The target is the aminoglycoside N(6')-acetyltransferase type 1 from Acidipropionibacterium, an enzyme of a family that inactivates aminoglycoside antibiotics by acetylating them. The chain used here may be only one domain of it.

Target sequence: MTMRAAGPADLDRVMGVELESFGDWSKGRRTAWSPTAWQADLDAAAESRAVTGRLVLIEVDDDRALGVADFHHVAETCDLDRIMVLPAARGAGLAGDLLESGMRWAAGRGARRMILETHDENVAALRLYRSHGFTTISRRPGYYGPGRDALVMSAPLPAGEPASPEGPARTEENHV

The site poses a problem of mixed chemistry. Acidic residues (D41, D79, D81, E117) lie among basic ones (R54, R82, R113, R140), with greasy strand residues (V74, I115, I137, V152) between them and two aromatic rings, W33 and Y143, on nearby loops. A binder has to match charge with charge without burying a polar group where only oil will do.

The starting binder is a 64-residue miniprotein. Its first helix and the loop that follows supply most of the contacts, and its second helix adds D37, which pairs with target R140.

Starting binder: MEDFSEEDLEEIASYFIRKLERFIKEGSPSSLPTPEDFKIIKSQLKNKKEVKLLSKLYEEYLKI

Every structure and outcome below is computed by a predictive model, and none has been tested at the bench. Each candidate is compared with the current lead, and replaces it only if it is predicted to bind more tightly.

### Candidate 1: Y15R

Swapping Y15, in the middle of the binder's first helix, for arginine makes predicted affinity fall sharply, so the starting design stays the lead. Y15 packs on target I115 and V152 and hydrogen-bonds to target E117. R15 forms salt bridges with target D79 and E117 and still touches I115, but loses V152. The new charge pairs probably don't repay the loss of an aromatic ring from a partly greasy spot.

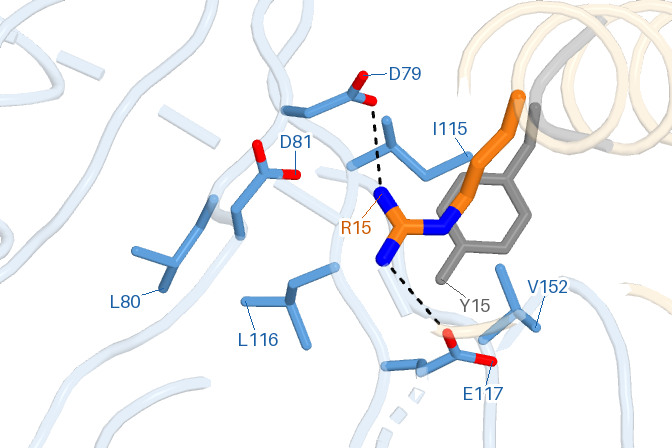
Y15R beside target D79, I115, E117 and V152, with the old side chain in gray, the new one in orange and the target in blue. These views use one predicted model apiece and draw its polar contacts as dashes; the discussion ignores those that don't recur across predictions.

### Candidate 2: Y15F

The same position now takes phenylalanine, which is tyrosine without its hydroxyl. The modelled interface is essentially unchanged, and the lead stays. F15 keeps the packing on target I115 and V152 and gives up only the hydrogen bond to target E117. That bond seems to contribute little here, while the ring is retained.

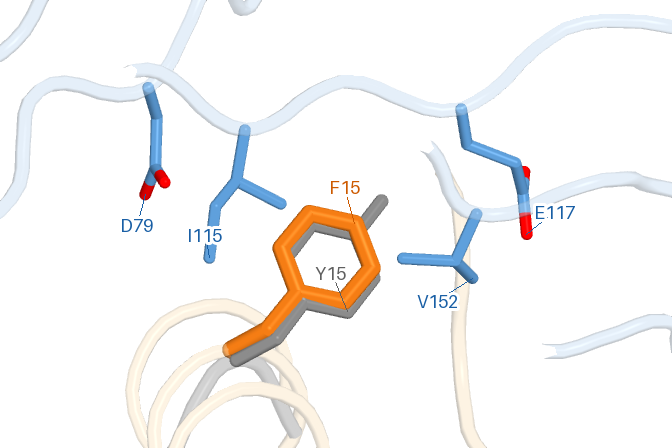
Y15F beside target I115, E117 and V152.

### Candidate 3: S31G + I64Q

Two swaps come together: S31G in the loop after the first helix, and I64Q at the binder's last residue. The pair is predicted to bind much more weakly and is set aside. S31 hydrogen-bonds to target E117 and R140; G31 has no side chain to do so, and only its backbone bonds, to target Y143. Residue 64 has no steady target contact before or after. The lost serine contacts may matter, but this pair can't divide the blame.

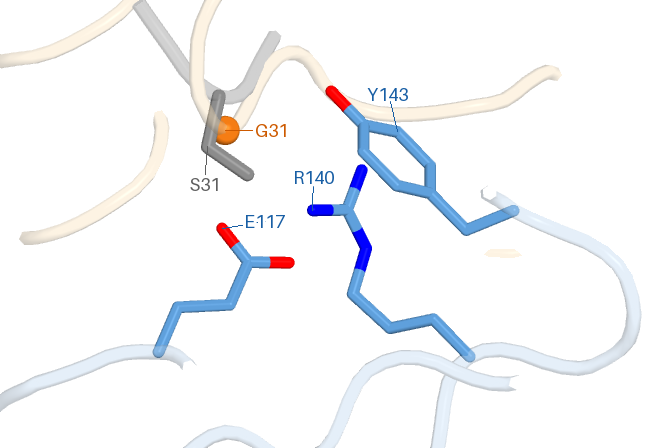
S31G, from the paired candidate, near target E117, R140 and Y143.

### Candidate 4: R22L

With leucine in place of R22, further along the first helix, the modelled interface deteriorates, and the lead is kept. R22 forms salt bridges with target D41 and D81, though it also sits near the like charge of target R54. L22 packs on target H72 instead. A greasy side chain leaves two acids without their partner, which likely outweighs any relief at R54.

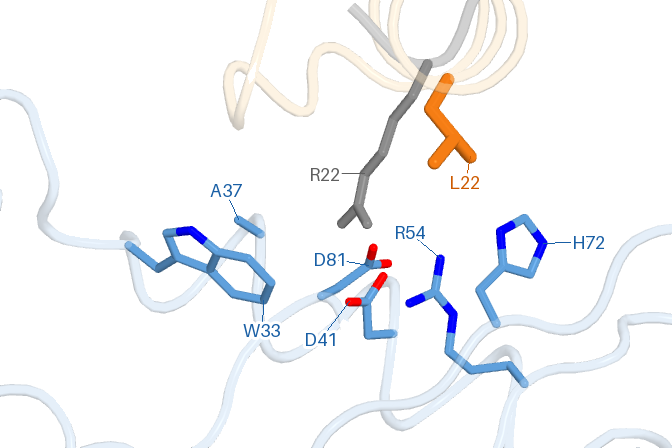
R22L near target D41, R54, H72 and D81.

### Candidate 5: D8M

D8, near the start of the first helix, becomes methionine, and predicted affinity falls. The lead is unchanged. D8 packs on target I137, whereas M8 makes no steady contact at all. Greasy character alone evidently doesn't secure a place beside an isoleucine; the longer side chain may simply fit less well.

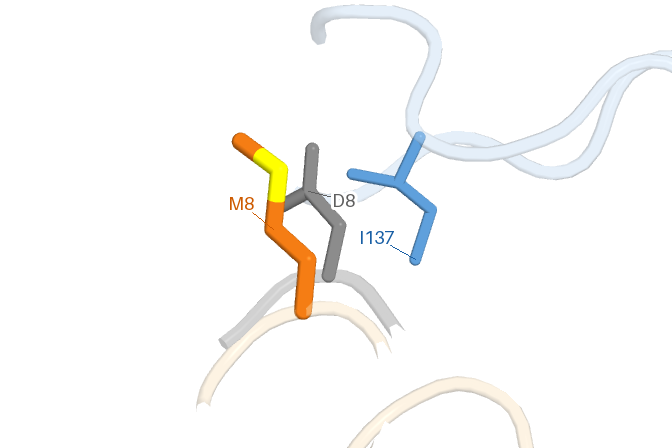
D8M beside target I137.

### Candidate 6: E11Q

Glutamine replaces E11, one helical turn before Y15. This candidate is predicted to bind more tightly and becomes the current lead. E11 packs on target R113, forms a salt bridge with it and hydrogen-bonds to target S154. Q11 gives up the salt bridge, keeps the other two contacts and adds packing on target I137. A neutral side chain of similar size probably suits this partly greasy setting better than a full charge.

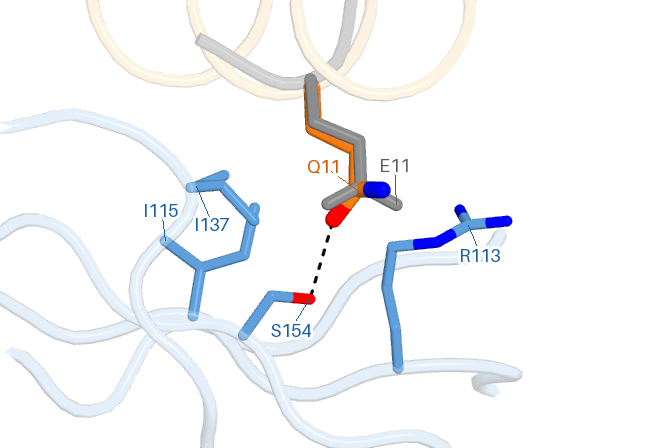
E11Q near target R113, I137 and S154.

### Candidate 7: E26Q

Near the end of the first helix, E26 becomes glutamine on the Q11 lead. Predicted affinity holds level, so the swap isn't carried forward. E26 sits close to target D41, a like charge. Q26 removes that repulsion but only grazes target A37, A40 and D41, and S31 loses its bond to target R140. Relief from repulsion may be too small a gain without firm new contacts.

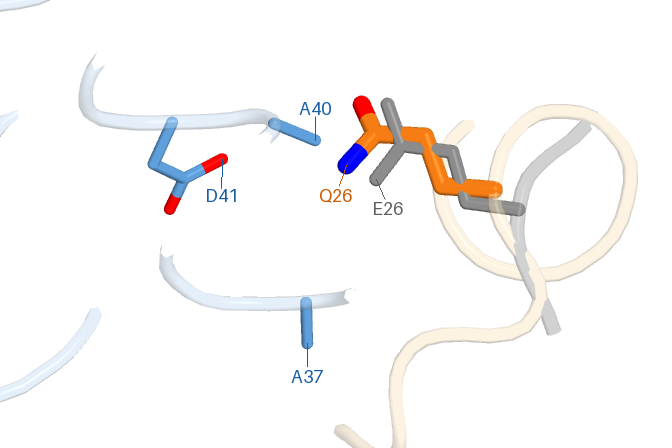
E26Q near target A37, A40 and D41.

### Candidate 8: S31G

The glycine swap returns, this time alone and on the Q11 lead. It is predicted to bind more weakly, and the lead stands. Once again the side-chain hydrogen bonds to target E117 and R140 disappear, leaving a backbone bond to target Y143. The serine hydroxyl therefore appears useful in its own right, which makes S31G a likely contributor to the earlier pair's decline.

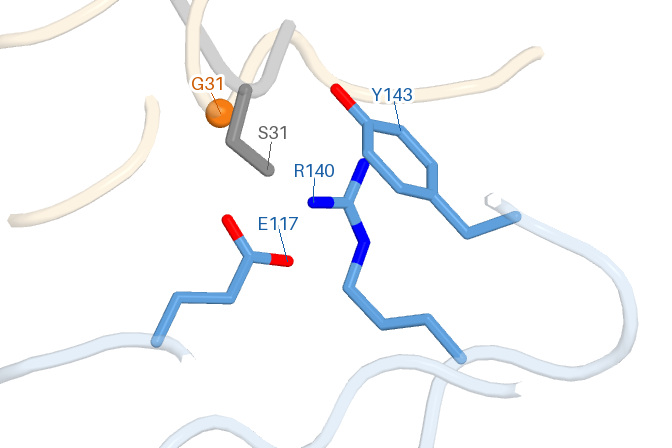
S31G on its own, near target E117, R140 and Y143.

### Candidate 9: D8E

D8 now becomes glutamate, which keeps the charge and adds length. The modelled interface deteriorates, and the swap is dropped. E8 still packs on target I137, so the contacts don't explain the drop. Since methionine is also longer than aspartate, a preference for a short side chain is one possible reading.

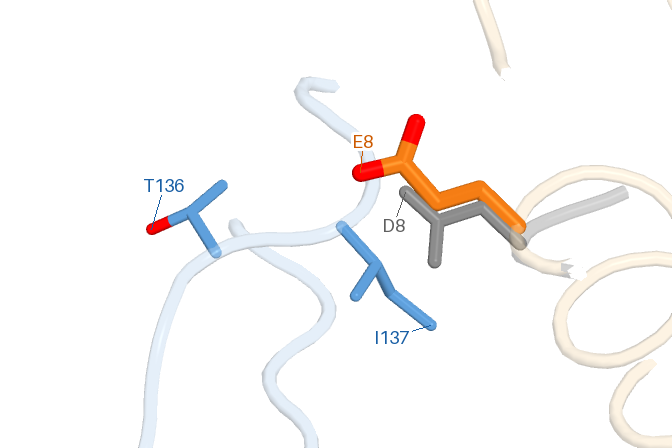
D8E near target T136 and I137.

### Candidate 10: L32A

L32, in the loop, is cut back to alanine, and predicted affinity falls; the lead remains. The backbone hydrogen bond to target R140 survives, as a backbone contact can when the side chain changes. Neighboring T34, however, loses its packing on target Y143. The smaller side chain may support the loop less well, though the contacts show this only indirectly.

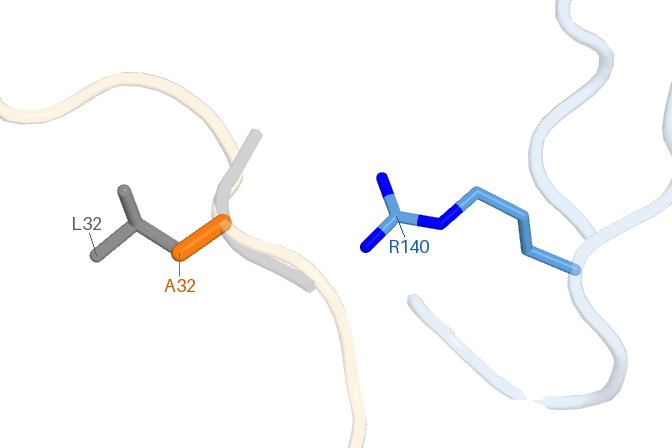
L32A beside target R140.

### Candidate 11: R18K

Lysine takes the place of R18, in the first helix, keeping the positive charge. Even so, the candidate is predicted to bind far more weakly, and the lead is retained. K18 still forms a salt bridge with target D79 and packs on V74, and it adds hydrogen bonds to target T77. Y15 loses its contact with target V152. The listed contacts look too healthy to account for so large a drop.

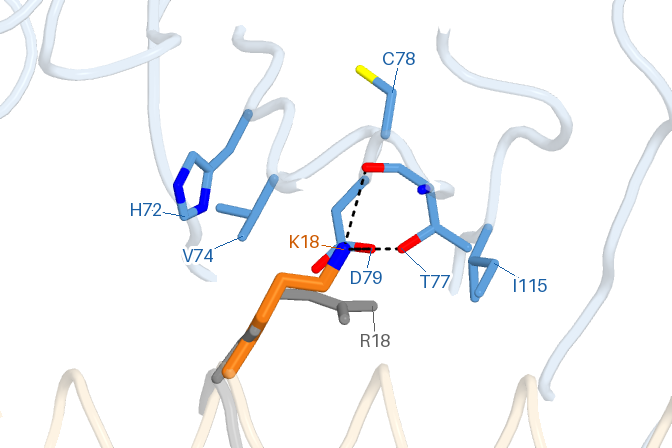
R18K near target V74, T77 and D79.

### Candidate 12: E26Q + S28V

E26Q comes back, joined by S28V at the start of the loop. Together they are predicted to bind more tightly, and both are carried forward. S28 only grazes target A37, while V28 packs on target W33, taking over from P29, which lets go of that ring. Y15 loses its bond to target E117, and S31 its bond to R140. Because E26Q alone changed nothing on this same lead, the improvement probably depends on the greasy valine meeting an aromatic ring, either alone or in combination with Q26.

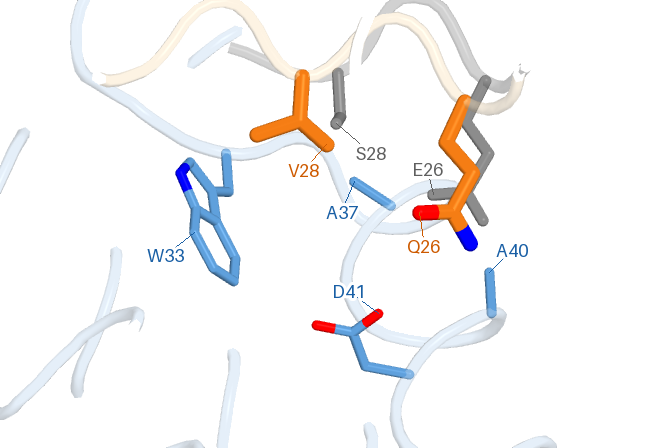
E26Q and S28V near target W33, A37, A40 and D41.

### Candidate 13: I12A

I12, on the first helix, shrinks to alanine. Predicted affinity falls, and the lead stays put. I12 packs on target I137 and S138, and A12 hardly reaches either. F4 gains contacts with target T136 and I137, and Y15 regains its bond to E117, yet these don't compensate. The lost greasy bulk is the likely cause.

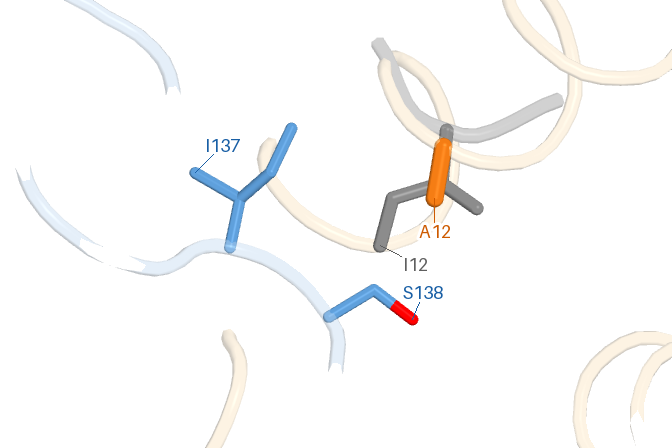
I12A beside target I137 and S138.

### Candidate 14: R18Y

Tyrosine now replaces R18, and the candidate is predicted to bind more weakly, so it goes no further. R18 packs on target V74, T77 and D79 and forms a salt bridge with D79. Y18 instead hydrogen-bonds to target R54 and D81 and packs on H72, D79 and D81. A neutral ring can't replace the charge pair with D79, which may be part of the cost, although lysine's poor result shows that charge alone isn't enough either.

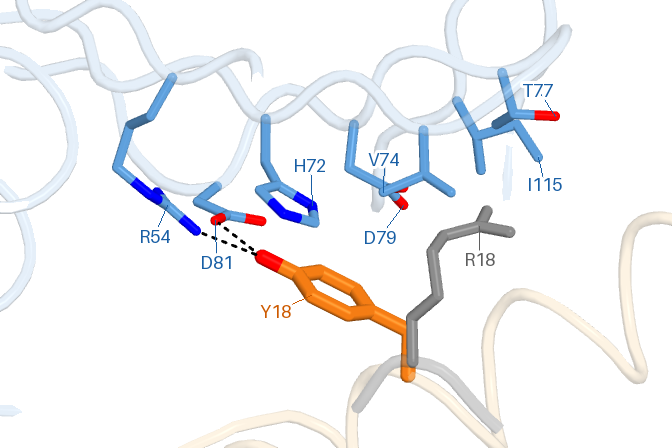
R18Y near target R54, H72, V74, D79 and D81.

### Candidate 15: S30D

In the loop, S30 becomes aspartate. The modelled interface improves, and D30 joins the current lead. S30 hydrogen-bonds to target W33; D30 keeps that bond, packs on the same ring and forms a salt bridge with target R82. Nearby, Q26 gains a hydrogen bond to the backbone of target A37. An acid facing an unpaired arginine is the simplest explanation.

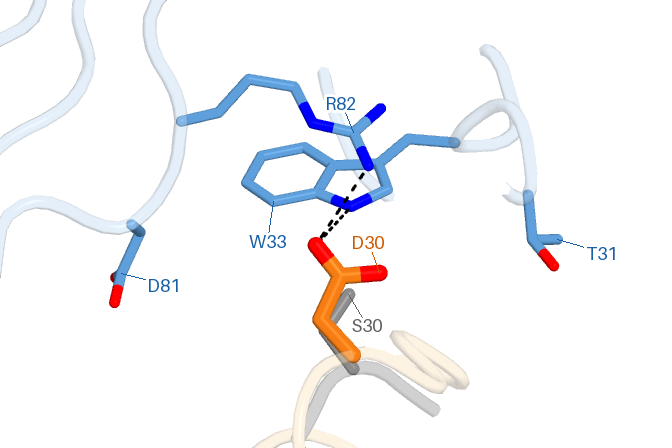
S30D near target W33 and R82.

### Candidate 16: S5T

S5, just before the first helix, becomes threonine, and predicted affinity stays about where it was. The lead is kept. Neither side chain has a steady target contact, so a small change of this kind has little to act on.

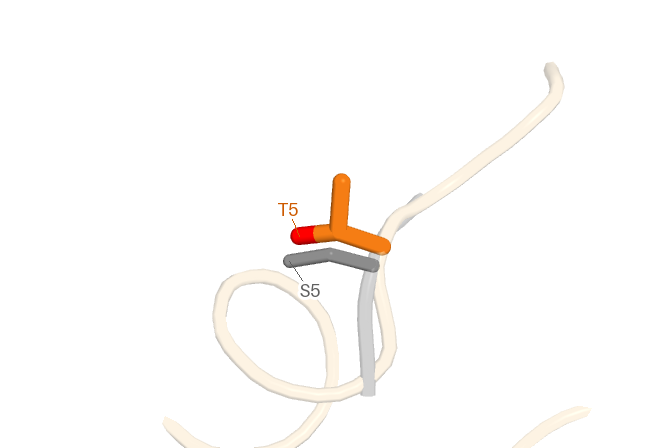
S5T, at a position with no target residue close enough to draw.

### Candidate 17: D30T

D30 is exchanged for threonine, and the candidate is predicted to bind more weakly, leaving the lead in place. T30 keeps the hydrogen bond to target W33 but loses the packing there and the salt bridge with target R82. R22 also lets go of target D81. With the bond to W33 present either way, the acid's charge is the likelier source of D30's advantage.

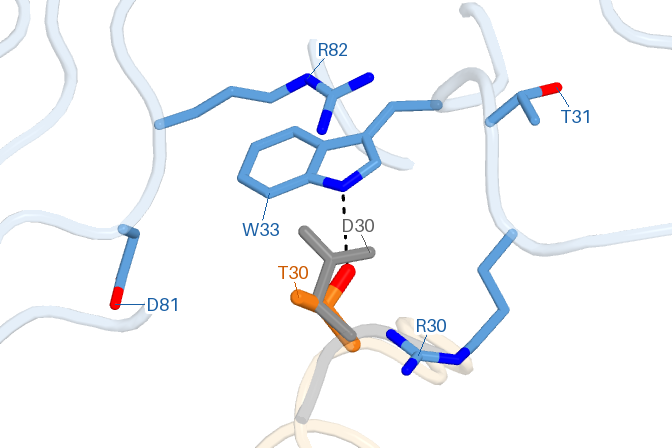
D30T near target W33, D81 and R82.

### The best design

The lead after the last candidate carries E11Q, E26Q, S28V and S30D, and is predicted to bind far more tightly than the starting design.

Final binder: MEDFSEEDLEQIASYFIRKLERFIKQGVPDSLPTPEDFKIIKSQLKNKKEVKLLSKLYEEYLKI

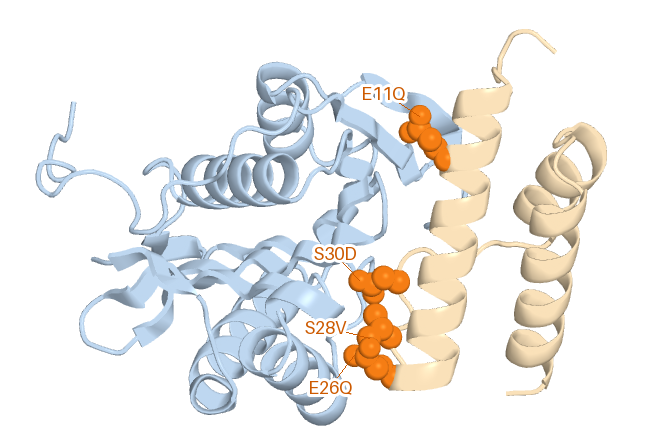
The whole complex, with the target in pale blue, the binder in pale orange and the side chains that differ from the start as orange spheres.

### What this target wants from a binder

The predictions favor a first helix that alternates greasy and charged contacts. Position 15 wants an aromatic ring against target I115 and V152; its hydroxyl looks optional, and arginine is a poor substitute. Position 12 wants greasy bulk over target I137 and S138, so alanine is too small. Position 11 prefers neutral glutamine to glutamate, even beside target R113. Position 8 favors aspartate over both longer side chains tried, for reasons that remain unclear.

Arginine is favored at two places. At 22 it answers target D41 and D81, and leucine can't. At 18 it faces target D79, and neither lysine nor tyrosine replaces it, though the contacts don't fully say why.

In the loop, position 30 wants an acid for target R82, and position 31 a serine rather than a glycine. Position 32 prefers leucine to alanine. Valine at 28 is promising against target W33, but it was tried only alongside E26Q, which is neutral by itself, so its separate worth is unproven.

What to avoid is trading a fitted greasy contact for charge, stranding the target's acids without a basic partner, or trimming side chains that fill space. A salt bridge is no guarantee: the predictions reward one at position 30, yet favor giving one up at position 11.